# An antibody Fv against a peptidyl-prolyl cis-trans isomerase

The surface this Fv covers on its target, a peptidyl-prolyl cis-trans isomerase, is an aromatic pocket ringed by loops. The rim offers glycines, hydrophobic side chains and scattered charges.

Target sequence: MTELIIEDINLGTGDEAKAGQEVTVHYTGWLLDGGQKFDSSKDRNQSFSFPLGAGHVIKGWDQGVQGMKVGGVRKLTIPANLGYGARGAGGVIPPNATLVFEVELLAVN

Starting design: VH: QVQLVQSGAEVKKPGSSVKVSCKASGGDFKHQAISWVRQAPGQGLEYLGEVMPMWDLTNYNKKFKGRVTITADKSTSTAYMELSSLRSEDTAVYYCARETARPPRFLDESFYWGQGTMVTVSS VL: DVVMTQSPLSLPVTLGQPASISCRSSQSLLDGDGDSDLNWFQQRPGQSPRRLIYKASIRDSGVPDRFSGSGSGTDFTLKISRVEAEDVGVYYCMQSLEAIATFGQGTKLEIK

Structure prediction before any mutation:
Amino acid sequence: MTELIIEDINLGTGDEAKAGQEVTVHYTGWLLDGGQKFDSSKDRNQSFSFPLGAGHVIKGWDQGVQGMKVGGVRKLTIPANLGYGARGAGGVIPPNATLVFEVELLAVN
Amino acid sequence: QVQLVQSGAEVKKPGSSVKVSCKASGGDFKHQAISWVRQAPGQGLEYLGEVMPMWDLTNYNKKFKGRVTITADKSTSTAYMELSSLRSEDTAVYYCARETARPPRFLDESFYWGQGTMVTVSS
Amino acid sequence: DVVMTQSPLSLPVTLGQPASISCRSSQSLLDGDGDSDLNWFQQRPGQSPRRLIYKASIRDSGVPDRFSGSGSGTDFTLKISRVEAEDVGVYYCMQSLEAIATFGQGTKLEIK
């Protein structure tokens, strides 16, 4: 309920993502309740880069992406307390939502 | 550039209703929450509710006991707030405000306000 | 409902002097991440409100660094280190922990 659930769908073989590095991913996100997709970087054909462990993304991502290897795919089930909490996020994430992401690590720099 | 443009001022009689529009330009409307806040003359800010067009989801301040209806039209990028059974104490400036986020980002939030719509309720 | 209480409600200040506004919530505003979901808004005369601070202490884009926010849980403070003429207006705290936000009563800042 309050714990991040990490499931490796495919283990990567390349460089490992560590806090302090810039990582590049593709992702798709859904609400756990109802299973509705709220976004995908693949729908835009544009990868997403961010500094890992720096609080630029929700805590479930900063925790869940660490340790991925390039080429890998992880499924992250993120409870609201590691996501957007009781408030949600700007019309995209409703209150108290548990989130599911599939994250593919494309590069570590 | 994101802008929120509201409909013009209205003068209404007690017991009638008013519908204020808020047209959003710039950005992706379906990924925005549109909130409504009012301010009676010389008074503070009071939150009415919000709509999340992506989910067709609304949240209302219970103080208004169903008198507030908030809707969104994705095809015109316009949110609406309707207040029914108007009373003199509903005289206020009504603001729409927009929040946007792009998950999984945490620090990339923005918050913008419309120019306000004066609604005067008098006999 | 989360009740937000500001003090003072009226704050006359001399130009160049500091100003401090207090905001107290009826319950803790700590979210599950350990952040406090407290916002500060400025409303200049005749204008729409403008966000100054979110998450209790983070300045919004374009806000001068003379504005700072502090506090956690239930007790919060907005400080203006050196008041300028353009700072005249009403300041509101707002909780965003709950889906339905609530505001403090407002603090009217005036130059004396």

All structures and binding effects here are computed rather than measured. Numbering runs sequentially along each chain, without an antibody scheme. Binder residues carry VH or VL, and all others are the target's. Each step is compared with the template, the best design up to that point.

## The pocket and CDR-H3

Were the binder to take on VH P104M + VL D33I, the predicted result would be a loss of binding. VH P104 sits among Y27, F48, V57, W61 and F101, with backbone hydrogen bonds to I58 and Y84, while VL D33 meets K59. The variant cannot be placed reliably, and neither swap can be blamed alone.

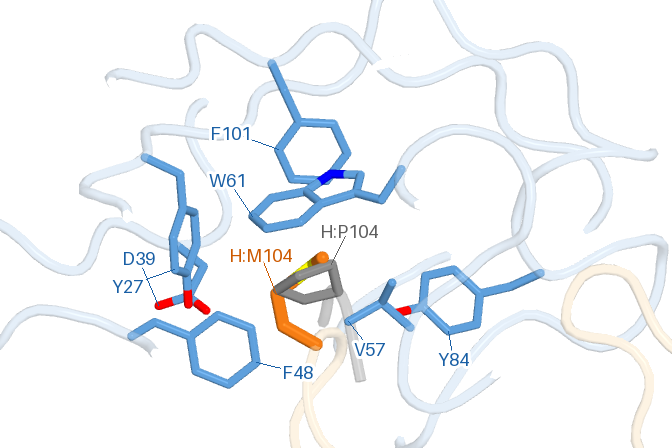
VH P104M near Y27, F48 and W61, with the old side chain gray, the new one orange and target residues blue. Here and below, any dashes link polar atoms that lie close in one sampled model; the text goes by what most predictions agree on, which may be fewer bonds.

When VH T100V + VH F106L is applied, predicted binding should persist about unchanged. Either residue at VH 100 only grazes G90. VH L106 keeps the backbone bond to H56 and the contact with V57, and adds I58 and Y84. Elsewhere, VH P104 gains packing on I58 and VH M54 leaves V92. Neither swap is kept.

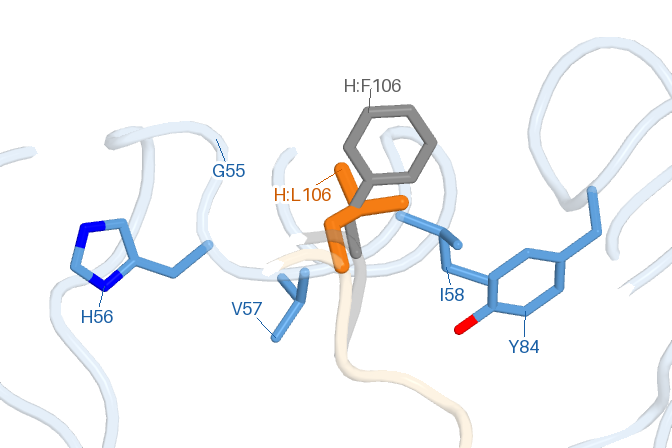
VH F106L beside H56, V57, I58 and Y84.

Variant VH F111Q is predicted to be roughly affinity-preserving. Neither side chain holds a steady contact with the target, which probably explains the tolerance. A backbone bond between VH A33 and G90 drops out at little apparent cost, and the template stays.

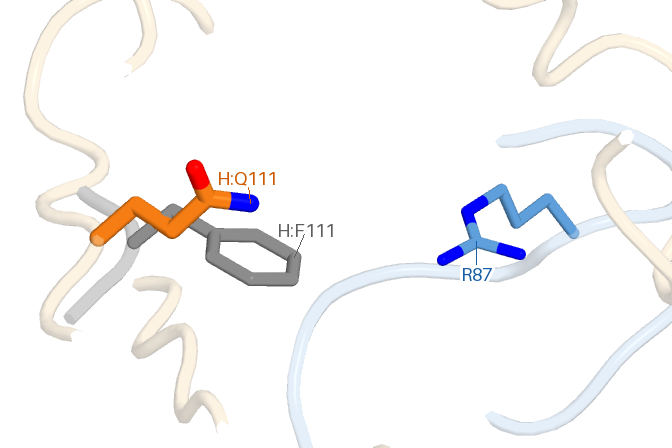
VH F111Q shown with R87.

Predicted affinity for the VH A101L + VH P103G variant goes down sharply. In the template, VH A101 rests on A89, and the VH P103 ring lies against F38, Y84, V92 and I93. No dependable pose emerges for the variant. Glycine may loosen the loop and leucine may crowd it, but this step cannot separate the two.

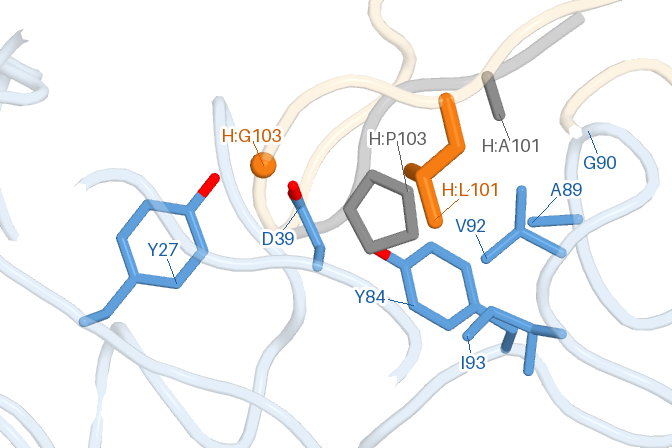
VH A101L + VH P103G among Y84, A89, V92 and I93.

Following VH A101V, the binder is expected to bind more weakly. Its placement is uncertain, so the new contacts are unknown. A plausible reading is that the space beside A89 fits a methyl group better than a branched side chain.

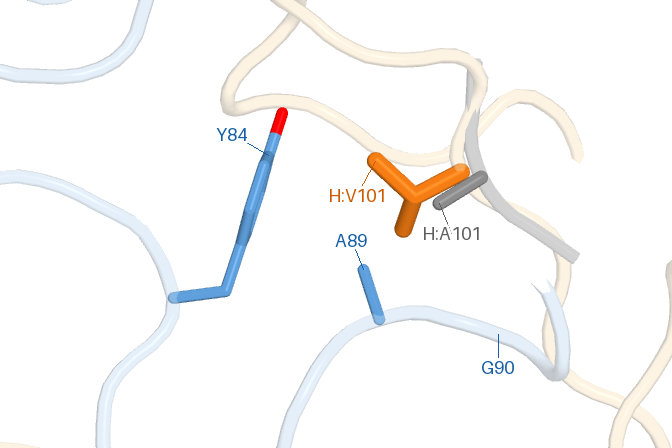
VH A101V near Y84, A89 and G90.

Were the binder to take on VH R105G, the result would be a large loss of predicted binding. The arginine leans on F48, and its backbone bonds to Y84. The glycine variant has no trustworthy pose; lost packing and a more flexible loop are both possible causes.

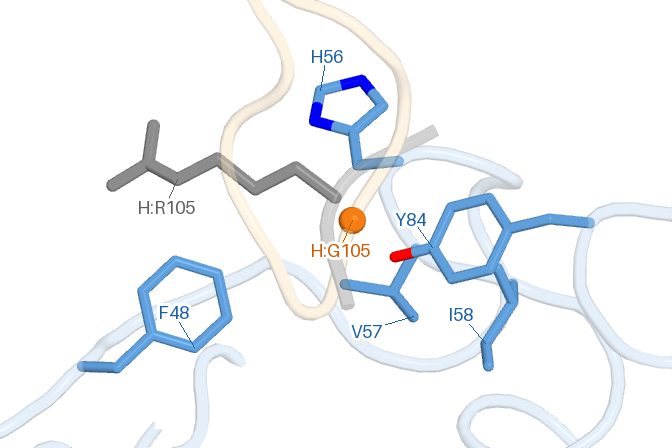
VH R105G near F48, H56 and Y84.

## The rim under CDR-H1

When VH H31R is applied, modelled binding should strengthen. Histidine simply rests on V92. Arginine keeps that contact, forms a salt bridge with D39 and donates a hydrogen bond to the F38 backbone, while its own backbone bonds to G91. Its length and charge seem to reach polar partners that histidine misses. Elsewhere, VH L57 meets P94, VH R102 is no longer close to the like-charged R44, and VH A33 loses its bond to G90. This variant becomes the template.

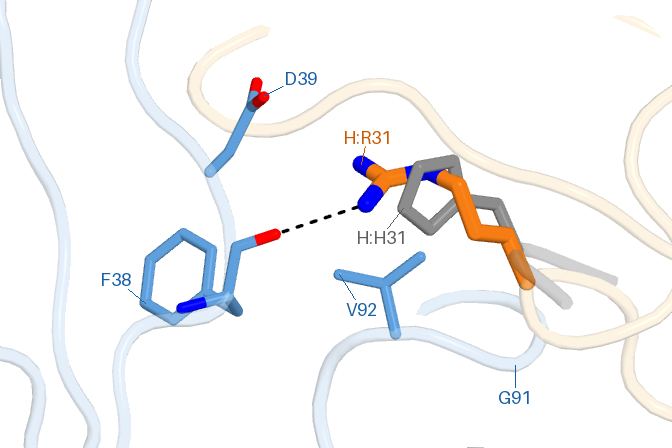
VH H31R with F38, D39, G91 and V92.

## The pocket and its flanking loops

Variant VH P104N + VH F106I is predicted to be strongly affinity-lowering. The original residues fill the pocket, cover V57 and make backbone bonds to I58 and H56. The variant settles into no reliable pose. A polar amide may suit the aromatic lining poorly, though the isoleucine could also contribute.

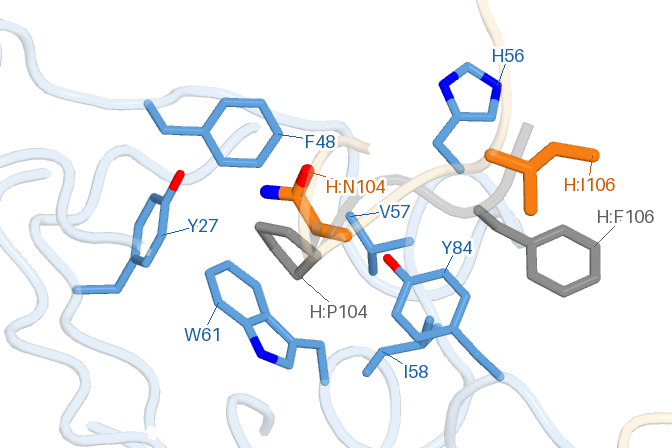
VH P104N + VH F106I among Y27, F48, V57 and W61.

Predicted affinity for the VH M52H + VL E98D variant goes down. Methionine spreads across G91, I93 and P94, whereas histidine touches only G91, adding a hydrogen bond to its backbone. VH R31 also loses its bond to G91. Either acid at VL 98 merely brushes R87, so the VH swap is the likelier cause, although it is not isolated.

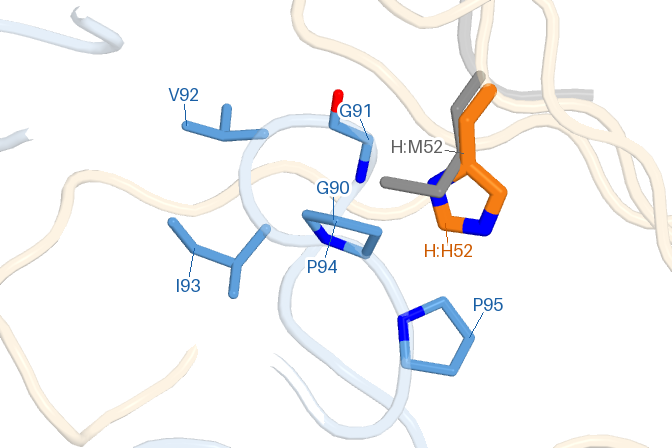
VH M52H beside G91, I93 and P94.

Following VH L107V, the binder is expected to bind about as strongly as before. Leucine only skims H56 in this template, and the shorter valine has no lasting contact, so there is apparently little to lose. The swap is not carried forward.

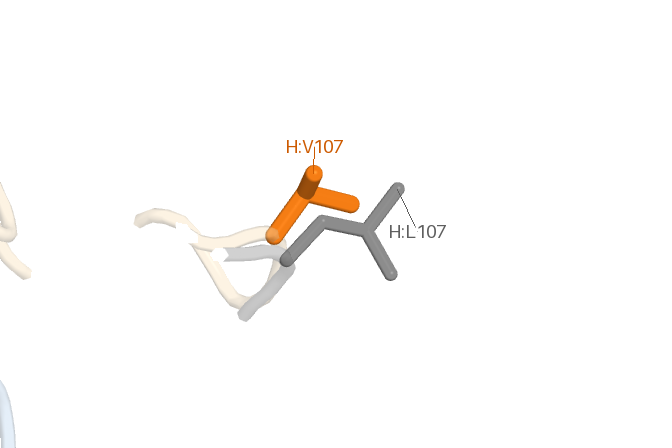
VH L107V, with no target residue near enough to draw.

Were the binder to take on VH A33L + VH P104Y, a large loss of binding would be expected. VH A33 lies against G90, and VH P104 occupies the pocket. Both swaps add bulk where room may be scarce, but the variant's pose is too uncertain to confirm crowding at either site.

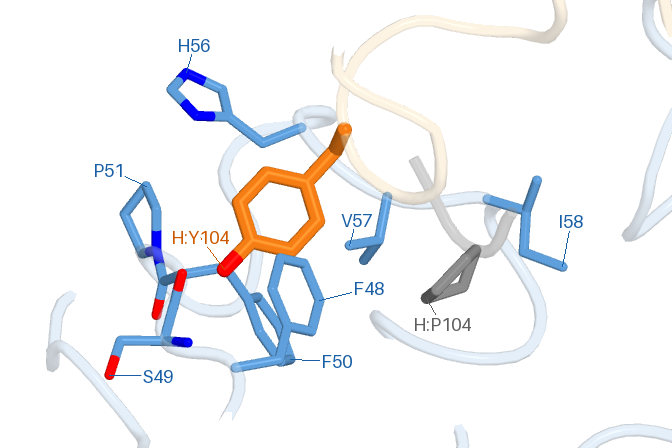
VH P104Y laid onto the template's pose, near F48, H56, V57 and I58.

When VH P104L is applied, predicted binding should weaken greatly. Leucine still touches Y27, F48, W61 and F101 and keeps the bond to Y84, but loses V57 and the backbone bond to I58. Neighbouring backbone bonds go too: VH P103 to Y27, VH R105 to Y84 and VH F106 to H56, although VH P103 gains one to Y84. Hydrophobicity alone seems insufficient. The proline ring probably also holds the loop in a shape that aligns these bonds.

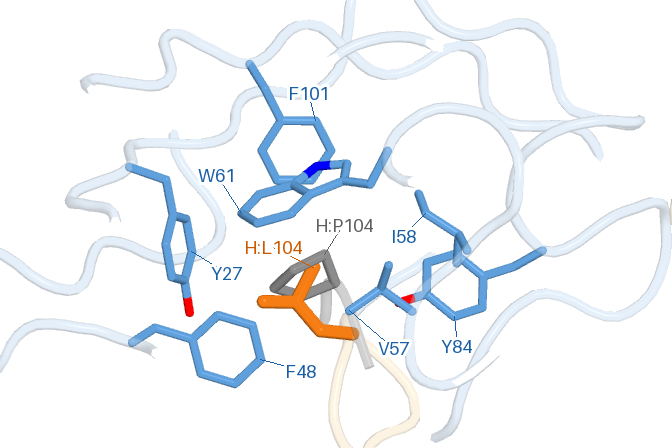
VH P104L among Y27, F48, I58, W61 and F101.

Variant VH P103T is computed to be strongly affinity-lowering. Threonine retains contact with Y27, F38, Y84 and I93 and adds a hydrogen bond to D39, but gives up V92. VH P104 also parts from F101, and VH F106 from V57. The new polar bond evidently does not repay what looks like a poorer seating of the loop.

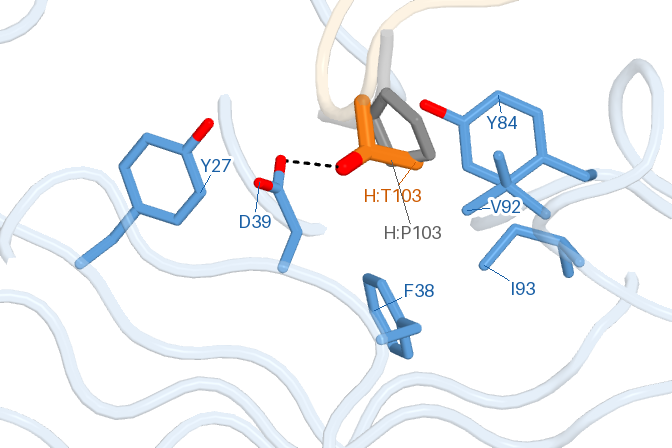
VH P103T with F38, D39, Y84 and V92.

Predicted affinity for the VH T100K variant goes down. Lysine, like threonine, hardly reaches G90, so the local contacts do not explain the result. The loss of the backbone bond between VH R31 and G91 suggests an indirect effect. The template still carries only VH H31R.

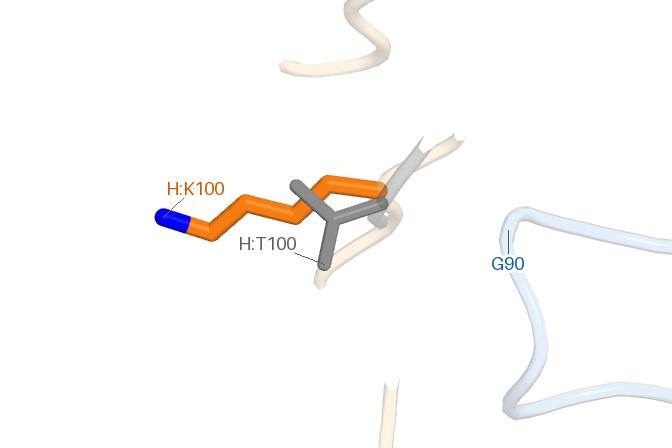
VH T100K beside G90.

## The rim under CDR-L1 and CDR-H1

Following VL D33N + VL D35Y, the binder is predicted to bind far more strongly. VL D33 lies against K59 and bonds to it through its own backbone; asparagine instead hydrogen-bonds to the backbones of K59 and G83. Unlike aspartate, its side chain can donate to exposed carbonyls, which may suit this edge. VL D35 has no stable contact, while tyrosine lightly touches A54 and G55. VH F106 also gains contact with Y84. The swaps remove two negative charges together, so neither earns sole credit. Both join the template.

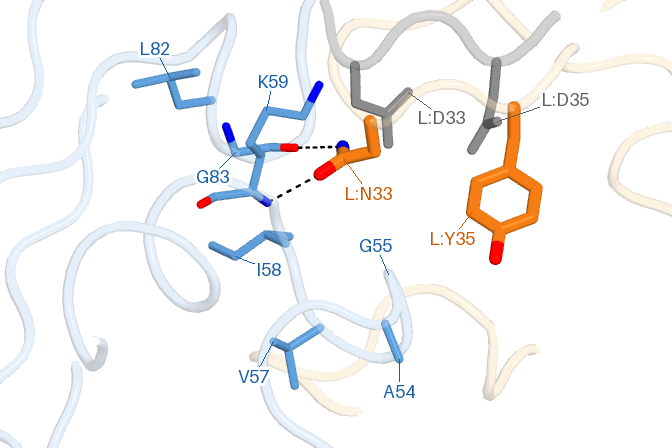
VL D33N + VL D35Y near A54, G55, K59 and G83.

Were the binder to take on VH R31K, the result would be essentially no change in predicted binding. Lysine keeps the G91 bond and V92 contact, loses the F38 bond and approaches the like-charged R44. VH W55 gains packing on V92, which may compensate. Arginine shows no salt bridge to D39 in this template, so that pairing appears variable. VH R31 stays.

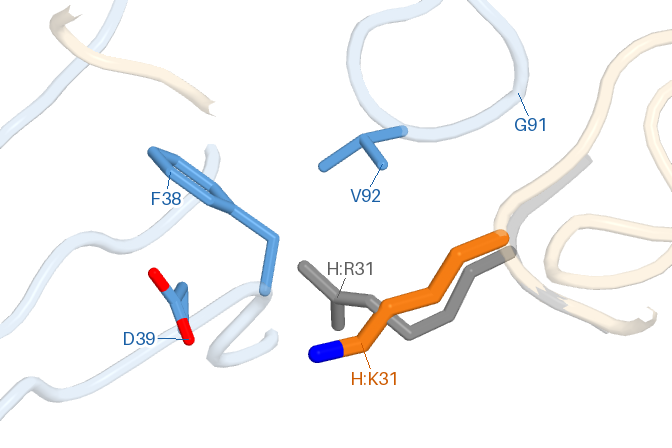
VH R31K with F38, D39, G91 and V92.

## The pocket edge at V57

When VH F106L is applied, modelled binding should strengthen. Both residues bond to the H56 backbone and lie against V57, I58 and Y84, so the visible differences are nearby. VH P104 gains V57, VH R105 bonds to Y27 as VH P103 lets go of it, and VL Y35 bonds to the G55 backbone. The smaller side chain may let its neighbours settle closer. The same swap gives no net gain alongside VH T100V in the starting design, so its benefit may depend on the surrounding sequence. Here it is kept.

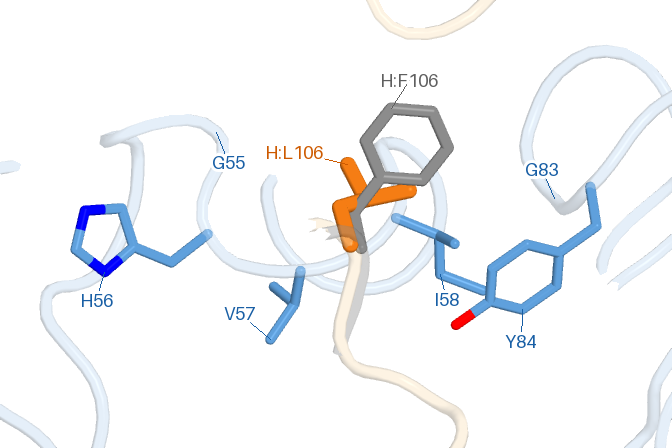
VH F106L among H56, V57, I58 and Y84.

## The whole interface

The best design carries VH H31R + VH F106L + VL D33N + VL D35Y. It is predicted to bind far better than the start, with a confidently modelled interface.

Final design: VH: QVQLVQSGAEVKKPGSSVKVSCKASGGDFKRQAISWVRQAPGQGLEYLGEVMPMWDLTNYNKKFKGRVTITADKSTSTAYMELSSLRSEDTAVYYCARETARPPRLLDESFYWGQGTMVTVSS VL: DVVMTQSPLSLPVTLGQPASISCRSSQSLLDGNGYSDLNWFQQRPGQSPRRLIYKASIRDSGVPDRFSGSGSGTDFTLKISRVEAEDVGVYYCMQSLEAIATFGQGTKLEIK

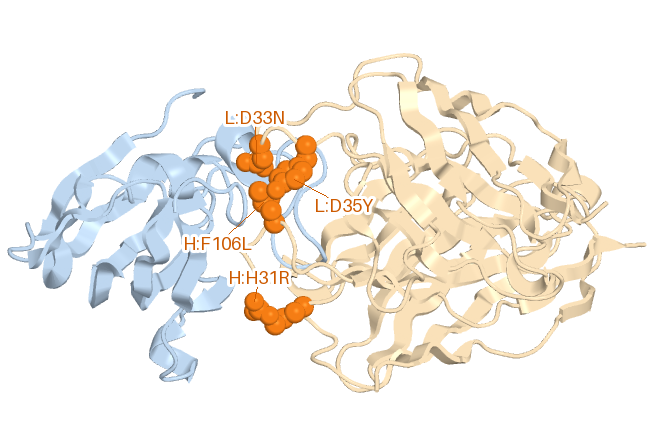
The final complex, with the target pale blue, the binder pale orange and side chains that differ from the start as orange spheres.

The predictions favor a rigid, hydrophobic loop tip in the aromatic pocket: prolines at VH 103 and VH 104, flanked by a small alanine at VH 101, arginine at VH 105 against F48, and leucine at VH 106. Around the rim, they favor a long, positive side chain at VH 31, neutral asparagine and tyrosine together at VL 33 and VL 35, and probably methionine at VH 52. VH W55 also makes broad contact, though no swap tests it. VH 107 and VH 111 tolerate the swaps tried.

The changes to avoid are replacing either proline, glycine at VH 105, added bulk at VH 101 and lysine at VH 100. In these models, a new hydrogen bond is a poor trade when it costs existing hydrophobic packing.